# Mutating a minibinder against a bacterial SCP domain

An arginine on one of the target's helices stood out at this site, meeting four side chains of the starting binder, two of them through salt bridges. The target was a bacterial SCP orthologue domain-containing protein from Micrococcales, and the binder was an 84-residue minibinder.

Target sequence: MARKIDPEQGRAAVLAWCADPNVGRAMRAMAVRFSLQELELQAPGRSVEVRVPPYGAVQVIEGPTHRRGTPPNVVELSPDSWLKLVVGDLAWDAAEEAGQVSASGSRADLSPYLPLLRRP

Starting binder: MKIKKIIKEFLEEQGKDTDNLSLEIYIDEEGKEIDVAAYLDGNLVDLTPFYDKETKIFYINDGGYANEKENAKKYSIDESYFEQ

Here is the predicted structure of the unmutated complex.
Amino acid sequence: MARKIDPEQGRAAVLAWCADPNVGRAMRAMAVRFSLQELELQAPGRSVEVRVPPYGAVQVIEGPTHRRGTPPNVVELSPDSWLKLVVGDLAWDAAEEAGQVSASGSRADLSPYLPLLRRP
Amino acid sequence: MKIKKIIKEFLEEQGKDTDNLSLEIYIDEEGKEIDVAAYLDGNLVDLTPFYDKETKIFYINDGGYANEKENAKKYSIDESYFEQ
Repeated sequence: MARKIDPEQGRAAVLAWCADPNVGRAMRAMAVRFSLQELELQAPGRSVEVRVPPYGAVQVIEGPTHRRGTPPNVVELSPDSWLKLVVGDLAWDAAEEAGQVSASGSRADLSPYLPLLRRP
Repeated sequence: MKIKKIIKEFLEEQGKDTDNLSLEIYIDEEGKEIDVAAYLDGNLVDLTPFYDKETKIFYINDGGYANEKENAKKYSIDESYFEQ
């Protein structure tokens, strides 16, 4: 599976999105996919599935897992909400309180890994 | 939606059981694309399908993040394929 996004291109896409959230589909998709790739690297595991439709999903975080194809914990959110969390413009607790994150299961908490990327 | 048949056939060529295939359609008002999220039995399928409204080409491949057009199967289809 060819999921690797070049870090320079990925960071540039996130920065472009920060400068203008209406940056276009290709750049937004790259920003989402790169940041999901980064989450997977920083929090390897298969106990939580993070979904950012339509652009991608990853399985992350060590912990008890179920049999294949049915992770016990699911986090789902929009591309814009995800990217705000990634760069620290939105706090995890604030997103949950505002209903911007759909989190199912007791381990569906990404706050220890956020923000993922610091602005230069 | 006629687009469901295209995705169903693609997944069947991959050996997948598509009896419980469902789709969500994402239309970016500012963009010129339509994105599709496909689910089998409620699980998001590792595909990146999207439609370019200007060229009328639908792209589908099995999970290529970095090069979503280069190795994609391409279909020349009308936008009506996304209507109910």

That arginine, R25, shared the target's helical surface with R33, while a loop presented P53 and P54, and strands carried E49 and R51. All structures and outcomes here were predicted by computer, and none was tested experimentally. Each design was made from the running best and compared with it.

## 1. Y39->M and F50->R

Both mutations lay in binder strands, where Y39 grazed target P53 and E76, and F50 packed against target R25. The pair was computed to be strongly unfavorable and was dropped. No reliable pose emerged. An arginine facing R25 may have been repelled, though neither mutation was tested alone.

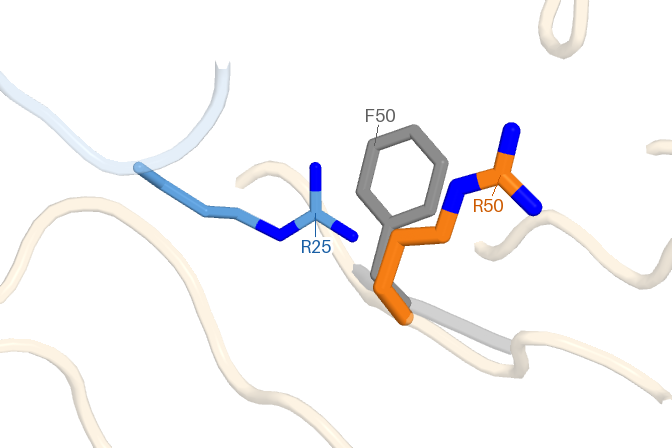
F50->R overlaid on the earlier pose near target R25, with the old side chain gray, the new one orange and target residues blue. The close-ups each come from a single predicted structure, whose polar contacts are dashed; the text counts only contacts that most of the models share.

## 2. L44->A

Binder L44, in a loop, only brushed target G56 and A57. The modelled interface improved, making this the running best. A44 formed a backbone hydrogen bond to target E49. Binder Y39 and N43 gained packing on target R51 and P71 respectively, although binder E24 came near the like-charged target E76. Removing the branched leucine may have let the loop settle against the target's strand.

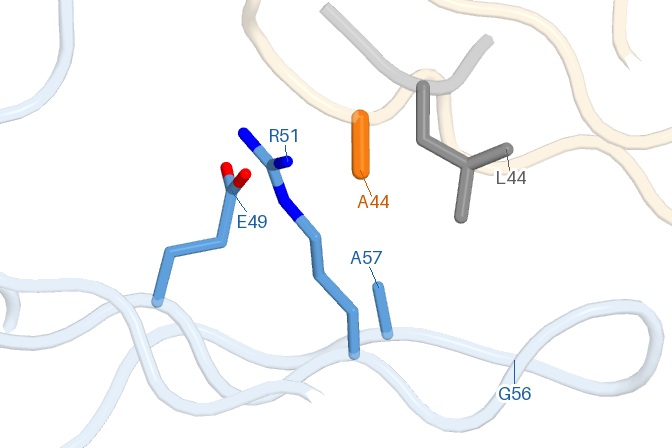
L44->A with target E49, R51, G56 and A57.

## 3. A37->I

In the binder's second strand, A37 lightly touched target P53 and P54. A large predicted loss followed, and alanine stayed. Isoleucine packed on both prolines and binder E68 gained packing on target R33, but binder D35, N43 and Y65 lost theirs on target R25, P71 and R33 respectively. The added bulk probably disturbed the surrounding fit.

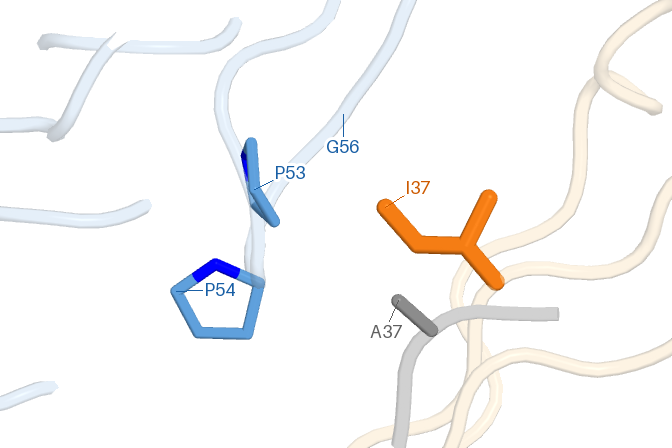
A37->I with target P53, P54 and G56.

## 4. E33->S and N43->S

Binder E33, in a strand, packed on target R25. In the binder loop, N43 hydrogen-bonded to the backbone of target G69 and rested on P71. The design was computed to be favorable and became the running best. S33 scarcely reached R25, while S43 kept P71 and hydrogen-bonded to target E49. A short hydroxyl suits that carboxylate, but either mutation could have supplied the gain.

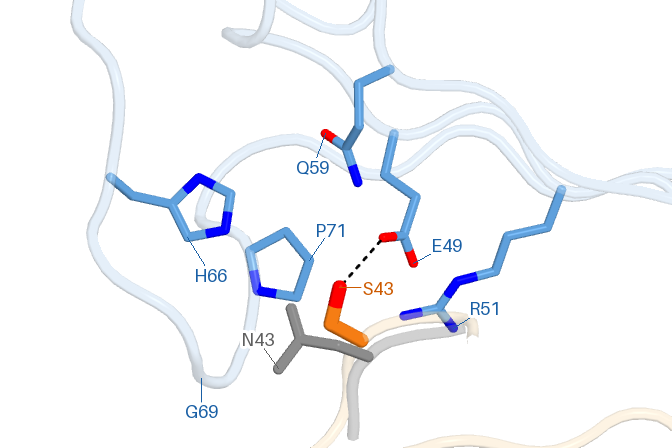
N43->S with target E49, R51, G69 and P71.

## 5. Y26->H, A44->M and T48->S

The binder's strand residues Y26 and T48 packed on the target's proline pair and R33 respectively, and A44 bonded to target E49 through its backbone. The prediction was essentially unchanged, so none was adopted. H26 retained the prolines, S48 hydrogen-bonded to R33, and binder A37 gained packing on P54. M44 kept the backbone bond and spread over target R51, P53, P54, G56 and A57. The contacts did not explain the lack of gain.

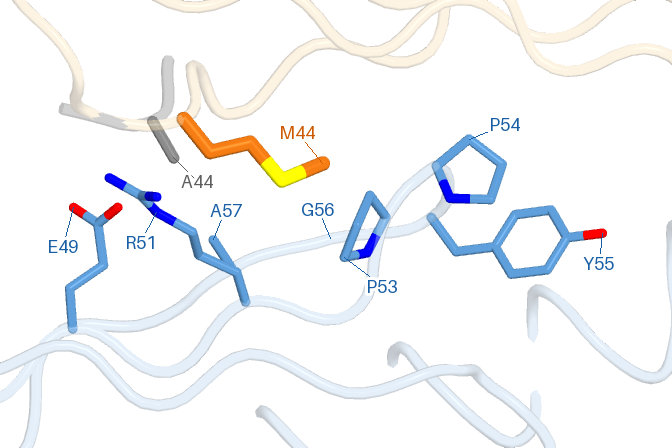
A44->M with target E49, R51, P53, P54, G56 and A57.

## 6. A44->M and T48->S

Binder A44 again started with its backbone bond to target E49, and T48 against target R33. The modelled interface held level, and the running best stood. M44 covered the same patch, while S48 hydrogen-bonded to R33 and the target P54 backbone and packed on target Y55. Binder S43 lost its packing on target P71, perhaps offsetting these additions.

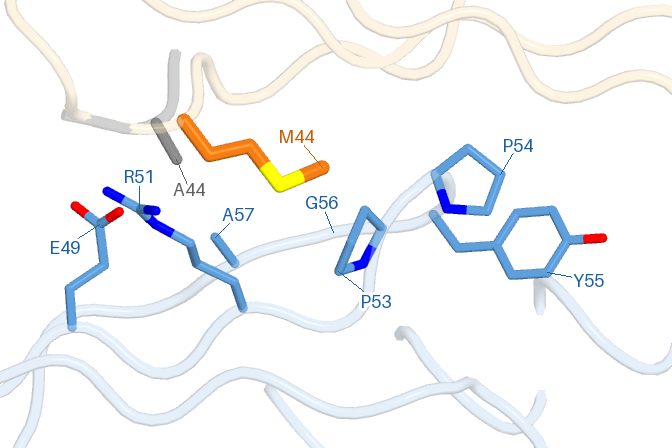
A44->M beside target E49, R51 and the P53 to A57 stretch.

## 7. D35->N and T48->S

Binder D35, in the second strand, salt-bridged to target R25 and packed on it and P54, while T48 lay against target R33. There was no clear predicted gain or loss, and neither was kept. N35 hydrogen-bonded to R25 and still touched P54, and S48 repeated its contacts from design 6. A neutral hydrogen bond apparently could replace the salt bridge, at least alongside S48.

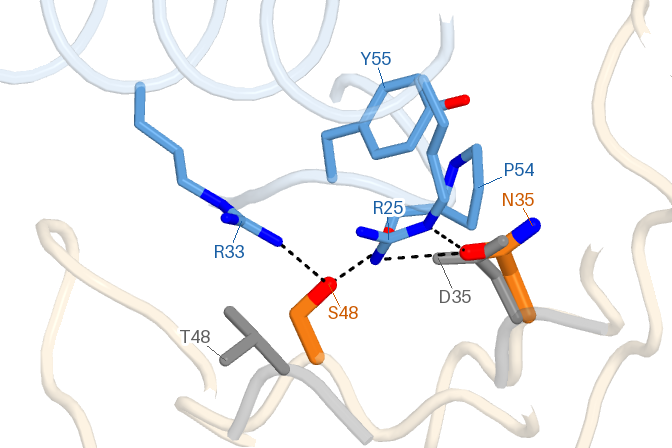
D35->N and T48->S with target R25, R33, P54 and Y55.

## 8. S43->T and E68->M

These binder loop residues both made polar contacts: S43 bonded to target E49 and packed on P71, and E68 salt-bridged to target R25 and R33. The modelled interface deteriorated sharply, and the design was discarded. T43 bonded to the target G69 backbone instead, and M68 merely packed on R33. Losing an acid between two arginines was a plausible cause, though the lost E49 bond may also have mattered.

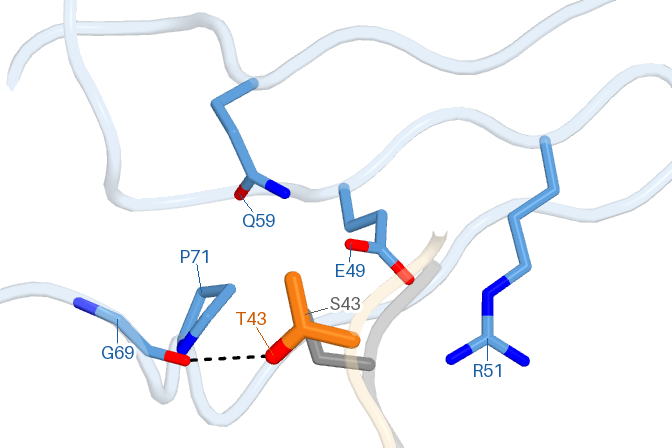
S43->T with target E49, R51, G69 and P71.

## 9. L40->W and G42->W

Binder L40, in a strand, had no lasting target contact, while the loop residue G42 made a backbone hydrogen bond to target R51. The tryptophans brought a large predicted loss and were not retained. W40 made no steady contact either. W42 packed on target E49, Q59 and P72, and its backbone bonded to Q59 rather than R51. Binder T48 gained target Y55, but binder S43 lost both E49 and P71, suggesting that the bulk had displaced the loop.

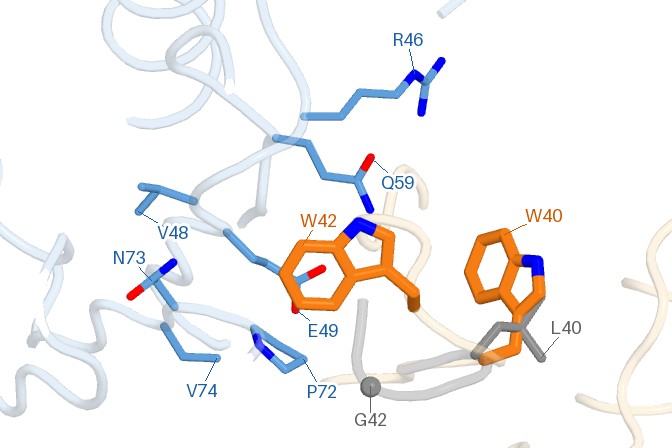
G42->W and L40->W, with the old binder overlaid on the new pose, near target E49, Q59 and P72.

## 10. D35->S and T48->F

Binder D35 held its salt bridge to target R25 and touched P54, and T48 packed on target R33. The computed effect was about neutral, leaving the running best in place. S35 hydrogen-bonded to R25 and kept P54, while F48 traded R33 for target P54, Y55 and G56. Position 48 seemed to have room for quite different side chains.

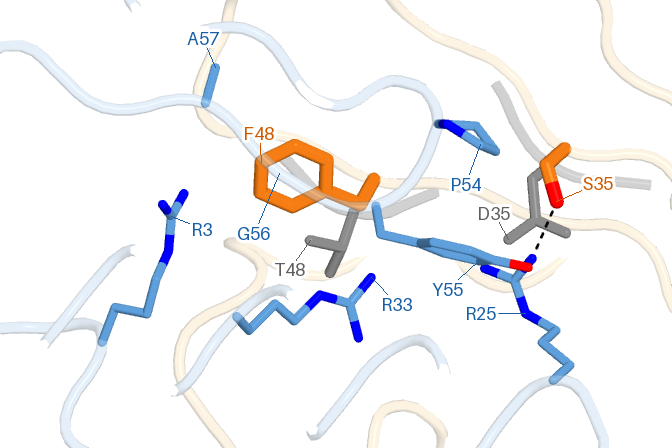
T48->F and D35->S with target R25, R33, P54, Y55 and G56.

## 11. Y26->H

Binder Y26, in the first strand, lay against target P53 and P54. The prediction hardly moved, and tyrosine remained. Histidine packed on the same residues. Flat aromatic rings stack well against proline, and either ring seemed sufficient.

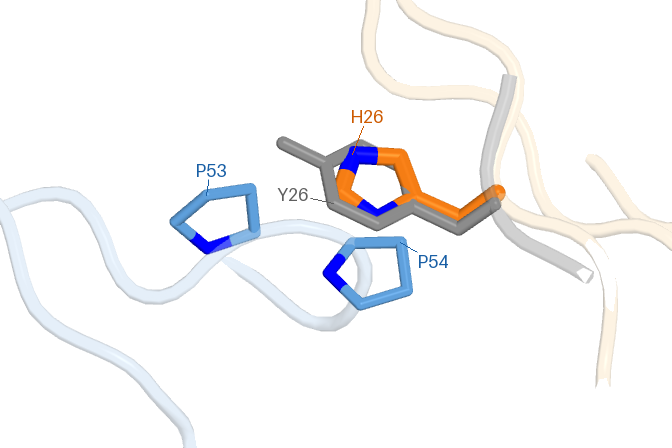
Y26->H with target P53 and P54.

## 12. D35->K and A44->V

Binder D35 paired with target R25 and touched P54, while the A44 backbone bonded to target E49. This combination was computed to be highly unfavorable and was set aside. The binder could not be placed with confidence. Lysine may have repelled R25, and branched valine may have strained the loop, but their effects were not separated.

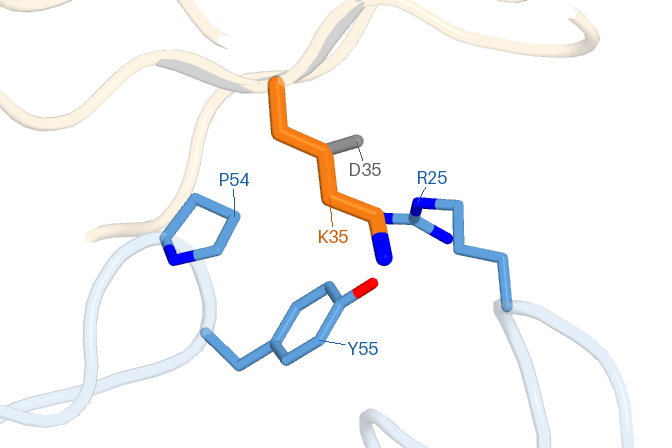
D35->K overlaid on the earlier pose, with target R25, P54 and Y55.

## 13. Y26->D and D62->M

Binder Y26 covered the target's proline pair, and D62, in the fourth strand, salt-bridged to target R3. The result was a steep predicted loss, so both reverted. With no dependable pose, the reason remained uncertain: the design had both exchanged a ring for a charge beside nonpolar prolines and removed an acid from an arginine.

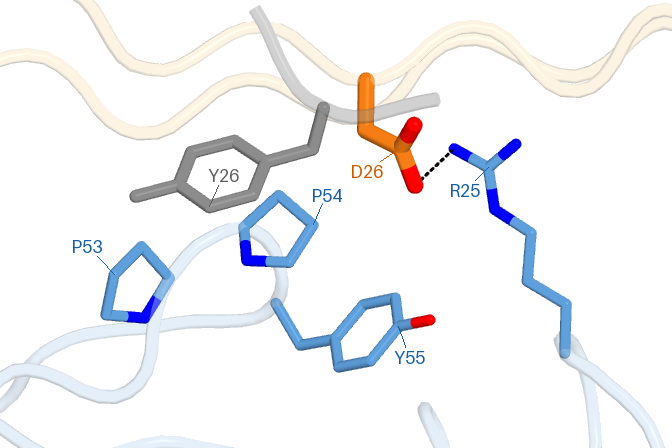
Y26->D with target R25, P53, P54 and Y55.

## 14. Y26->H, A44->M and P49->A

Binder Y26 packed on the target prolines, A44 bonded to target E49, and binder P49, in the third strand, had no persistent target contact. The modelled interface improved, and all three entered the running best. H26, M44 and binder A37 made the contacts seen in design 5, while A49 stayed clear of the target. Unlike that neutral design, this one kept T48 and replaced P49. Removing a proline may have relaxed the strand, but that mutation was never isolated.

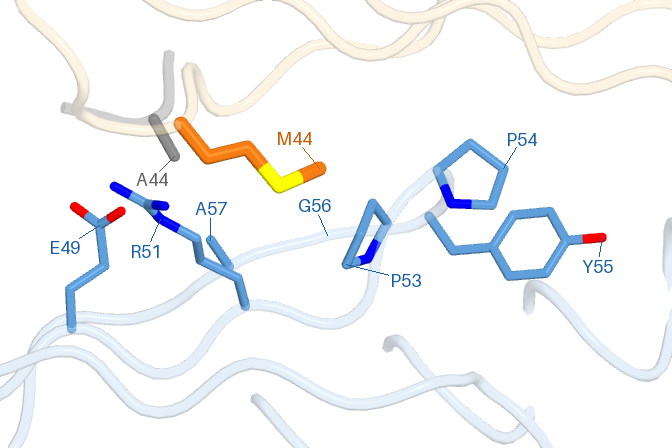
A44->M with target E49, R51, P53, P54, Y55, G56 and A57.

## 15. G42->S and G64->A

Of these binder loop glycines, G42 bonded through its backbone to target R51, and G64 skimmed target K4, I5 and R33. The pair made little computed difference and was not carried forward. S42 preserved the backbone bond, and A64 packed on R33. Both positions appeared to accommodate small side chains.

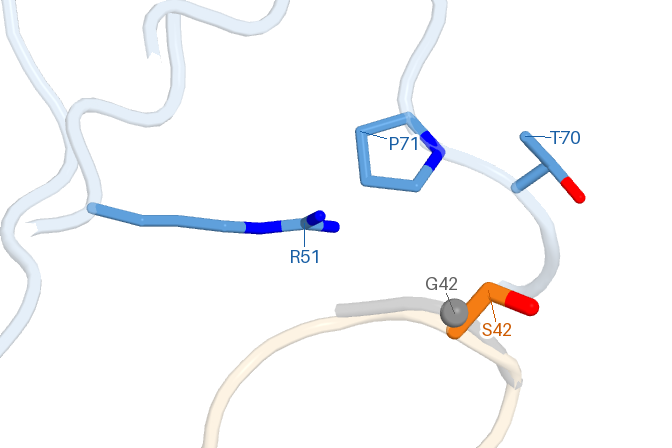
G42->S with target R51, T70 and P71.

## 16. E30->Q

Binder E30, in a loop, made only glancing contact with target N22. The modelled interface stayed much the same, as did the running best. Q30 was equally peripheral, suggesting that the charge mattered little, although binder Y65 lost its packing on target K4.

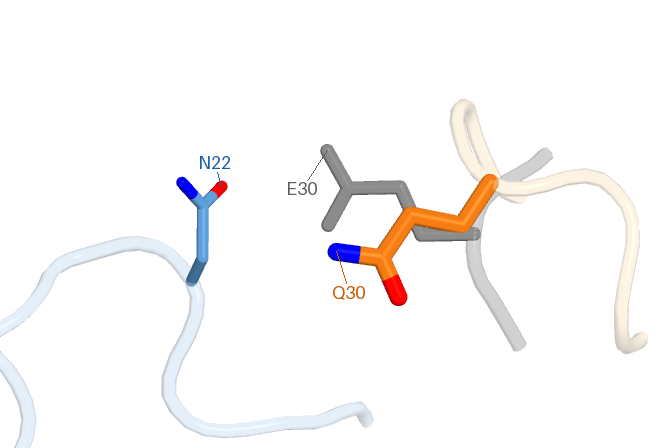
E30->Q with target N22.

## What the predictions favored

Design 14 was the best overall, with a confidently modelled interface and a large predicted gain over the start. It carried Y26->H, E33->S, N43->S, L44->M and P49->A.

Final binder: MKIKKIIKEFLEEQGKDTDNLSLEIHIDEEGKSIDVAAYLDGSMVDLTAFYDKETKIFYINDGGYANEKENAKKYSIDESYFEQ

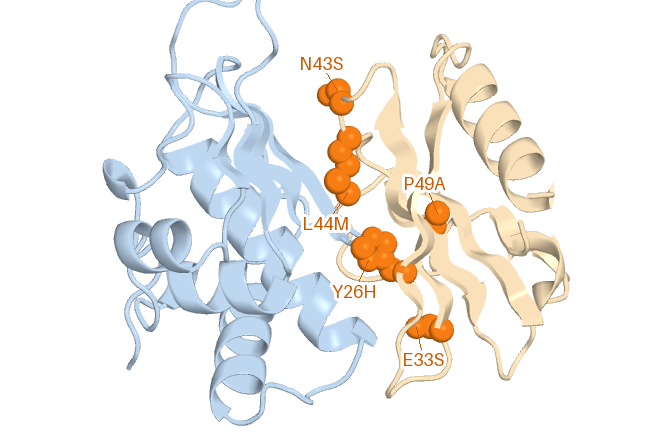
The final complex, with the target pale blue, the binder pale orange and side chains that differ from the start as orange spheres.

At the target's basic surface, the predictions favored acidic binder residues: E68 bridging R25 and R33, D35 at R25, and D46 at K4. Neutral hydrogen-bonding residues were tolerated at 35 alongside mutations at 48. Binder F50 and Y65 added aromatic packing on R25 and K4. The target's P53 and P54 were best served by a ring at binder position 26 and a small alanine at 37.

Along the target's strand, the favored binder loop made backbone bonds from 42 to R51 and from 44 to E49, with Y39 packing on R51. It had a small residue at 42, serine at 43, and alanine or flexible methionine at 44.

The predictions argued against isoleucine at binder position 37. Less certainly, because these mutations came in pairs, they disfavored positive charge facing target R25, tryptophans at binder 40 and 42, aspartate at 26, and removal of the acids at 62 and 68.